Mutational analysis of a minibinder against an SOS response associated peptidase

The binder covered a largely hydrophobic surface of the SOS response associated peptidase (SRAP) from Sphingomonas baiyangensis, made up of an exposed β-strand and the loops and helical segment around it. In the starting design, a 74-residue minibinder, the fourth strand paired with that target strand, while the second and third strands lay near the target's N-terminal region and the helix reached toward its helical segment. All structures described here, and all gains, losses and neutral outcomes, were computed rather than measured.

Target sequence: MIEAAWGMHLGEDGAKPFKFLRSEGKQFRTHRCLVPASEFQVKNGDRRFRVTLEDGNFFYLAGVWQPPIDGRPTSFAVITIEANPDVFFYQERQGAVLLRRQNMAWLDLSVPQDELLVALPPRSFAIEEIPPRQPELRQAELAF

Starting binder sequence: MITIKVIDEDGDEVEATASIVSRYKDDDGNDIKIGKVRIEKNGEEKDFIVIFINKSNKEIEKILRDVAEELVNS

Modelled complex:
Amino acid sequence: MIEAAWGMHLGEDGAKPFKFLRSEGKQFRTHRCLVPASEFQVKNGDRRFRVTLEDGNFFYLAGVWQPPIDGRPTSFAVITIEANPDVFFYQERQGAVLLRRQNMAWLDLSVPQDELLVALPPRSFAIEEIPPRQPELRQAELAF
Amino acid sequence: MITIKVIDEDGDEVEATASIVSRYKDDDGNDIKIGKVRIEKNGEEKDFIVIFINKSNKEIEKILRDVAEELVNS
């Protein structure tokens, strides 16, 4: 069984691994991967929101991975972009969404990454607030 | 393991095999599984990586089959 870790290192000792890698100024010529998702979550203050495609289909997040190095297991990061206008209202960054038909283009490098690592247009997402978690009621509040 | 065989437009057999090749639970409690889809055609092969975060085995099977089907028909 080969271990895999969410979080990549830049090779610096003591640096925390990063689970997200900004796309700006980078070229991903090898070790591309897909990260399937049906939703992602964003925050605005203490409020959390579930983001899904408006049509209800699942999608992929663009990712990169690296093989084992310096005693570290295989690891990966999700590529981020500036958020689409609707999501930007809540959170400035999002994962780079690939629609199901774009998965091959990302994996085989058949389409320039600048055409794939782009925000979807407005109204591509359905955004729903996740109710705040209620703390478990204390025993005194339940007693009659 | 998923296996799909098709005949392409040139009459060549194309085979996709998809499986989970790694499992890991990270320090944050995420369940990480690495899927690999291998495409073979005319003795050549290519591997494609799909990484599942907190996905059930049923979800993984459906997605790997979908990716494999897309790759053999591309």

Each round introduced one or two mutations into the best design so far, termed the template, and was judged against it.

Round 1 tested I53H in the binder's fourth strand, where isoleucine had rested against target residues W6, V35 and F76. Grafting I53H onto the template greatly loosened its predicted grip on the target. The variant could not be placed reliably, so its contacts were unknown. A polar imidazole was probably a poor match for this aromatic and aliphatic patch.

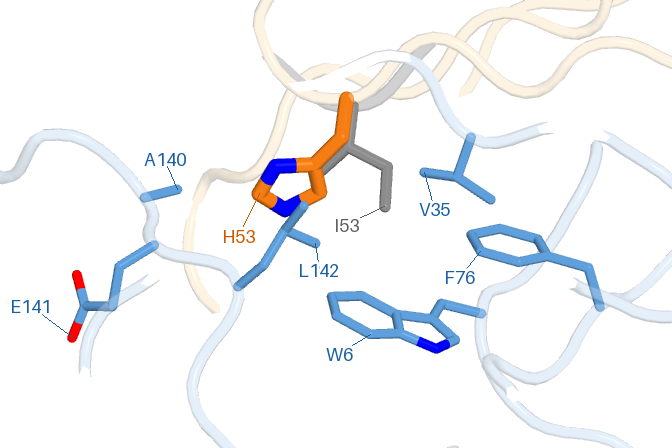
The I53H site, with the old side chain in gray, the new one in orange and target residues including W6, V35 and F76 in blue. Throughout, dashed lines are the polar contacts of just the one model drawn; the text goes by what most predictions agree on, which may be fewer bonds.

Round 2 combined V21S in the second strand with K46R in the fourth. The valine had only grazed target M1 and I2, and the lysine had no consistent partner. With both mutations, the modelled hold of the binder tightened, and the variant became the template. S21 lightly touched target I2, as R46 did target M104 and D108. In the binder's helix, E70 and L71 gained packing against target N103 and L107, respectively, while D66 lost its salt bridge to target R100. The benefit may therefore have been indirect, and it could not be assigned to either mutation alone.

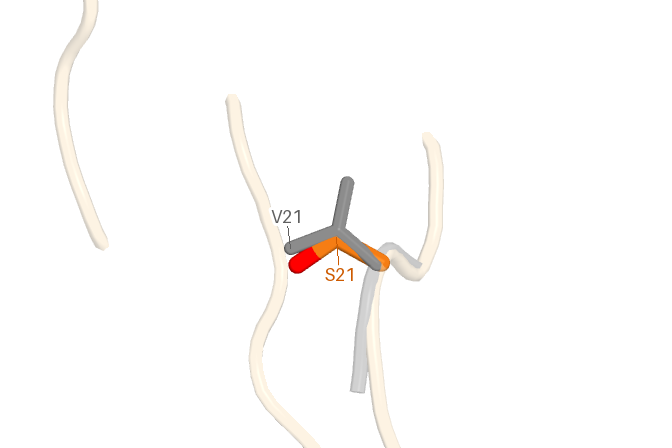
The V21S site, with no target residue near enough to be drawn.

Round 3 paired F48Y in the fourth strand with E70K in the helix. The phenylalanine had lain against target M104 and L107, and the glutamate had packed against target N103, hydrogen bonding to its side chain and backbone. Predicted affinity for the variant went down. Y48 kept only the L107 contact, and K70 touched M104 in place of N103. Binder V67 and L71 also lost contact with target Y60 and L107. Since a lysine side chain cannot accept hydrogen bonds as a carboxylate does, the broken link to N103 was a plausible cause.

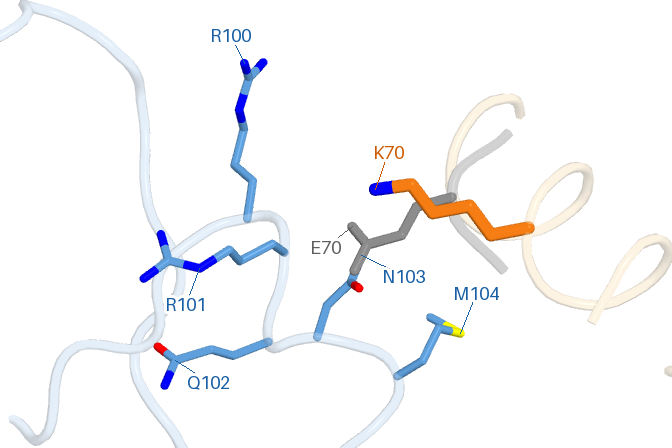
The E70K site beside target residues R100, N103 and M104.

Round 4 introduced D26A in the second strand and I32R in the third. The aspartate had formed a salt bridge with target K19, and the isoleucine had contacted target W6 and F76. The variant was expected to bind far more weakly than the template. No dependable arrangement of the complex emerged. Removing an ion pair and placing a charge at a hydrophobic contact could each have contributed.

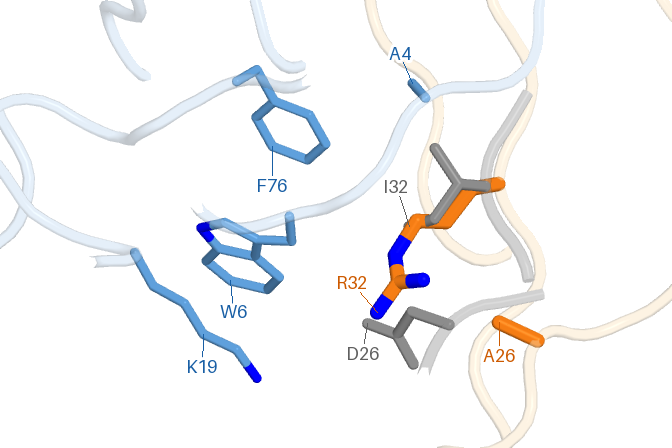
The I32R and D26A sites with target residues A4, W6, K19 and F76.

Round 5 made the single mutation S22E in the second strand, where serine had touched target I2 and hydrogen bonded to its backbone. The resulting complex was predicted to be tighter than that of the template, and S22E was carried forward. E22 lay against target P73 and T74 and hydrogen bonded to both the side chain and backbone of T74. Binder Y24 likewise exchanged target E3 and A4 for P73 and a bond to the T74 backbone, while binder D26 lost its salt bridge to target K19. The reach and hydrogen bond acceptors of glutamate apparently secured this strand to a different target loop.

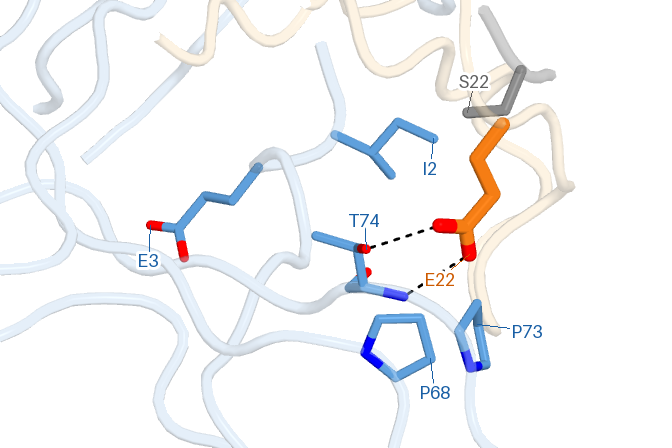
The S22E site with target residues I2, E3, P73 and T74.

Round 6 examined E22A, replacing the glutamate that engaged target P73 and T74. Swapped into the template, it severely impaired computed binding. The binder shifted, A22 touched target I2, and binder Y24 left P73 and T74 for target E3, A4 and A5. A methyl group cannot form hydrogen bonds, so the result supported the inference that glutamate had been anchoring the strand.

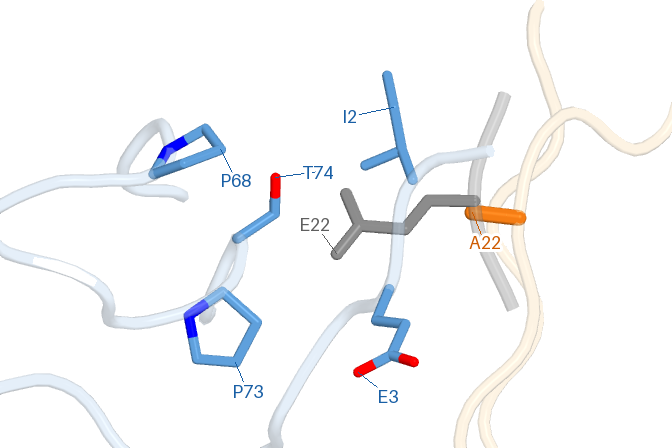
The E22A site with target residues I2, P68, P73 and T74.

Round 7 combined E22S with D26I. The glutamate had bonded to target T74, whereas the aspartate by now only brushed target A5 and W6. Grafting the pair onto the template loosened its predicted grip sharply. In a shifted complex, S22 returned to target I2, I26 found no stable partner, and binder Y24 again left the T74 loop. A new hydrogen bond from binder D27 to the backbone of target W6 evidently did not compensate. Serine was probably too short to stand in for glutamate, although D26I may have added to the loss.

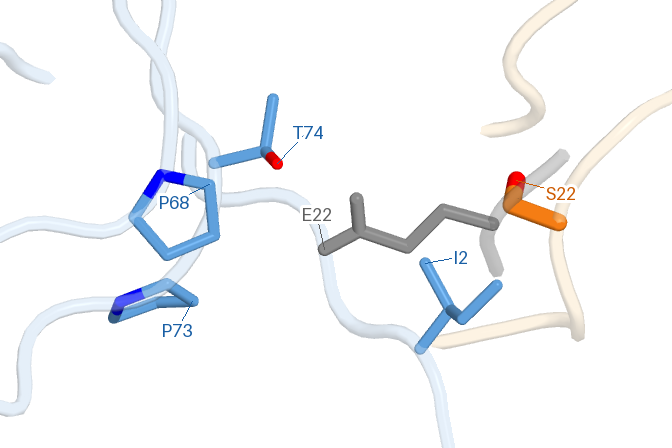
The E22S site near target residues I2, P68, P73 and T74.

Round 8 tested D66S in the helix, where the aspartate, in the current template, again formed a salt bridge with target R100. With D66S, the modelled hold on the target was essentially unchanged, and the template was retained. S66 hydrogen bonded to the same arginine, suggesting that a neutral polar group could serve about as well as a charged one.

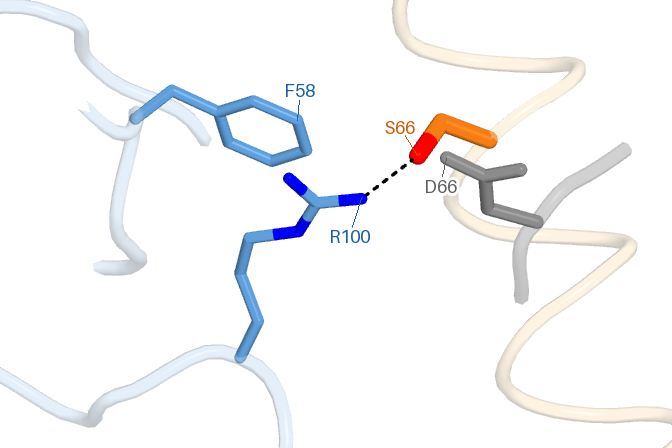
The D66S site with target residues F58 and R100.

Round 9 joined D26S to K55Y, in the loop after the fourth strand. Both old residues had made only marginal contacts, the aspartate with target A5 and W6 and the lysine with target P36, A37 and S38. Predicted affinity stayed about the same, and neither mutation was kept. S26 remained peripheral, but Y55 packed against P36 and hydrogen bonded to its backbone, and binder R46 gained a salt bridge to target D108. Binder E22, however, lost its packing on target P73 and T74 and its bond to the T74 backbone, so gains and losses may have cancelled.

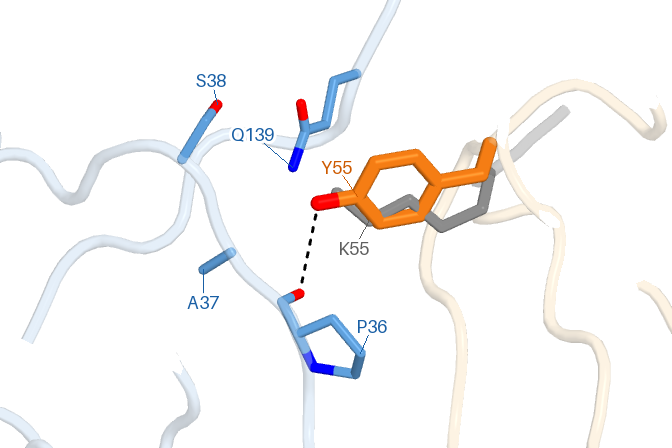
The K55Y site with target residues P36, A37, S38 and Q139.

Round 10 introduced I51L in the fourth strand and I63D in the helix. I51 had contacted target C33, V35 and F76 while pairing with the backbone of L34, and I63 had covered target P36 and F58. The variant complex was computed to be much less tight than that of the template. L51 preserved the isoleucine's contacts, but D63 lost F58, the binder moved, and its E22 lost the hydrogen bonds to target T74. A carboxylate on a nonpolar surface seemed the likelier cause, though the mutations were not tested separately.

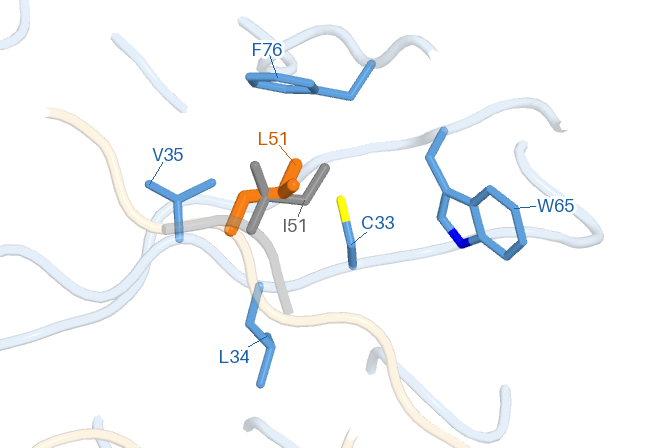
The I51L site among target residues C33, L34, V35, W65 and F76.

Round 11 tested F48Y alone, at a phenylalanine that in this template rested on target L107. The variant was expected to bind on a par with the template and was not adopted. Y48 kept the same contact, so the added hydroxyl appeared to be tolerated. This pointed toward E70K as the liability in round 3, although the template had since changed.

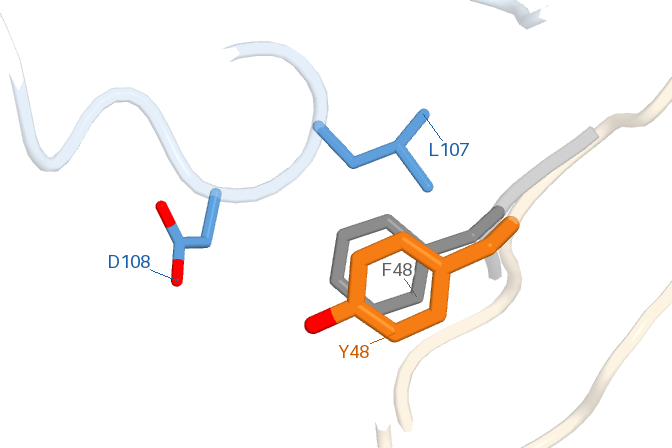
The F48Y site beside target residues L107 and D108.

Round 12 made the loop mutation N54D, at an asparagine that had lain against target Q139 and A140. Swapped into the template, it strongly impaired predicted binding. D54 retained only A140, and binder E22 lost its hydrogen bonds to target T74. The new charge may have been repelled by nearby target E141, but the local contacts did not explain so large an effect.

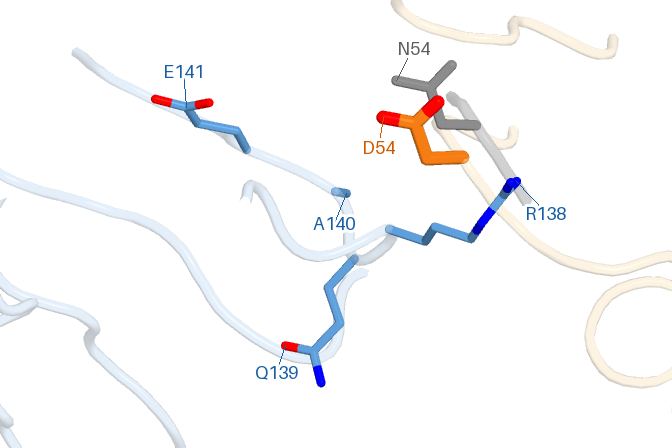
The N54D site with target residues R138, Q139, A140 and E141.

Round 13 altered adjacent third-strand residues with I34V and G35A. The isoleucine had touched target T74, and the glycine had made no regular contact. Grafting both onto the template loosened its modelled grip. The binder shifted toward the target's N-terminus, with V34 meeting target A4 and binder E22 leaving the T74 loop for target M1, while A35 remained unengaged. The shorter valine may have supported T74 less well, or alanine may have disturbed the binder's own packing.

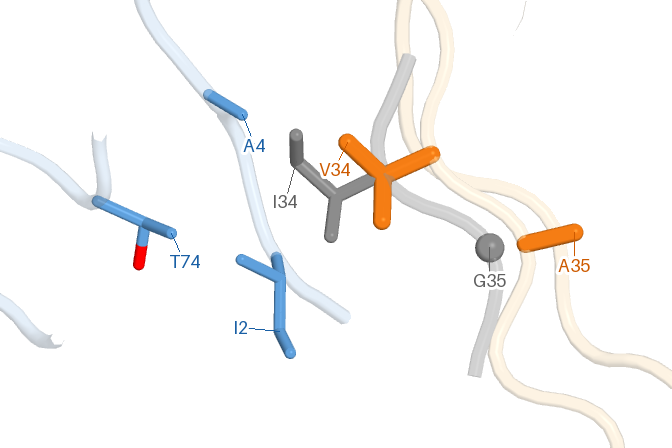
The I34V and G35A sites with target residues I2, A4 and T74.

Round 14 tested I53F, replacing the isoleucine seated against target W6, V35 and F76. Predicted affinity for this variant fell. F53 kept W6 and reached target L142, but lost V35 and F76. Together with the larger penalty for histidine on an earlier template, this suggested that the site suited a branched aliphatic group better than a flat ring, even a hydrophobic one.

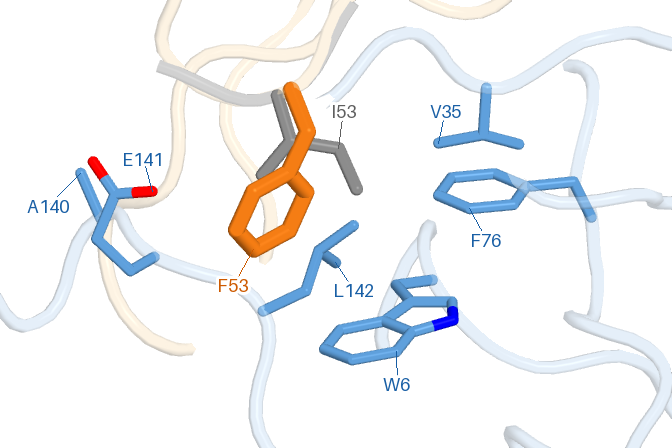
The I53F site with target residues W6, V35, F76 and L142.

Round 15 combined E22K with the loop mutation D28E. The glutamate had held target P73 and T74, and the aspartate had touched target A5. The variant was expected to show much weaker binding than the template. K22 lay against target M1 and I2, E28 scarcely reached target K19, and binder Y24 withdrew from the T74 loop, although binder D26 regained its salt bridge to K19. Lysine offered length without a carboxylate, which probably explained its resemblance to alanine and serine here, but an effect of D28E could not be excluded.

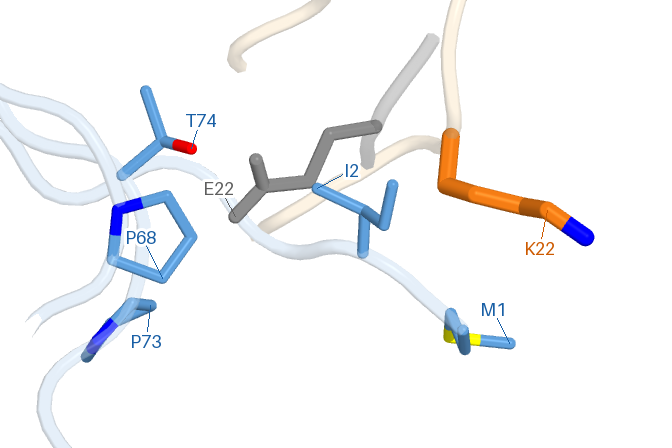
The E22K site with target residues M1, I2, P73 and T74.

Round 16 introduced K55F, at the lysine that skimmed target P36, A37 and S38. The variant was predicted to form a tighter complex than the template, and took its place. F55 packed against target P36 and F58, while binder F48 and L71 gained contacts with target M104 and L107, respectively. The phenyl ring probably extended the hydrophobic interface over a patch that lysine had covered poorly. Tyrosine had also reached P36 in round 9, without a net gain, but it had not engaged F58 and had been accompanied by D26S.

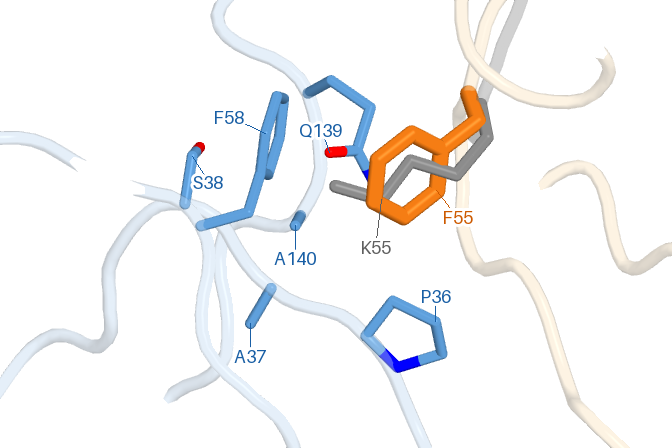
The K55F site with target residues P36, A37, S38 and F58.

Round 17 paired F48M with I63F. The phenylalanine had contacted target M104 and L107, and the isoleucine target P36, F58 and Y60. Swapped into the template, these mutations greatly impaired computed binding. M48 kept only L107, whereas F63 retained the isoleucine's partners. The binder shifted, its V67 losing target Y60 and its L71 losing M104 and L107. Extra bulk at binder position 63 may have displaced the helix, though loss of the ring at position 48 could also have been responsible.

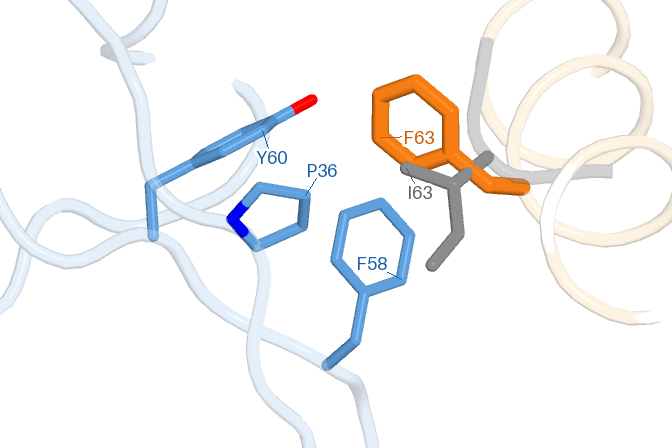
The I63F site with target residues P36, F58 and Y60.

The best design overall was that of round 16. It carried V21S, S22E, K46R and K55F, had a confidently modelled interface, and was predicted to bind far better than the starting design.

Final binder sequence: MITIKVIDEDGDEVEATASISERYKDDDGNDIKIGKVRIEKNGEERDFIVIFINFSNKEIEKILRDVAEELVNS

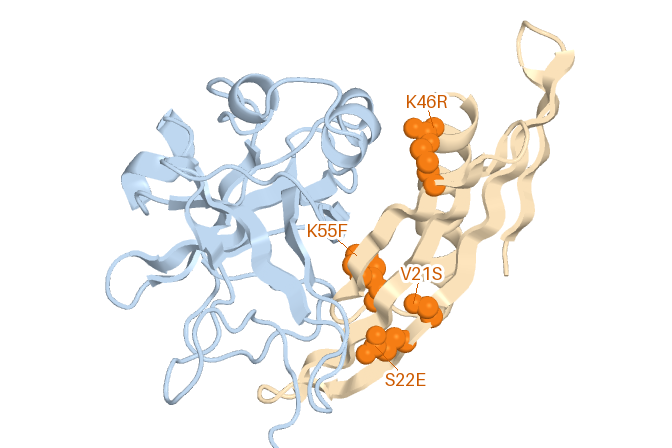
The whole final complex, with the target in pale blue, the binder in pale orange and the side chains that differ from the start as orange spheres.

Taken together, the predictions favored a binder whose fourth strand paired with target L34 through the backbones of I49 and I51, and whose hydrophobic residues 49 to 53 covered target W6, C33, P36, W65 and F76. Around this core they favored isoleucine at binder position 53, phenylalanine at 55 against target P36 and F58, and glutamate at 22, which with binder Y24 held the target's T74 loop. Less direct evidence, largely from paired mutations, supported isoleucine at binder positions 32, 34 and 63, an aromatic ring at 48, and glutamate at 70 facing target N103. Binder S21 and R46 were favored as a pair, and position 66 accepted either aspartate or serine. The predictions disfavored rings at position 53, a negative charge at 54 and every tested replacement of glutamate at 22. More tentatively, they argued against charge at positions 32 and 63, added bulk at 63, and lysine at 70.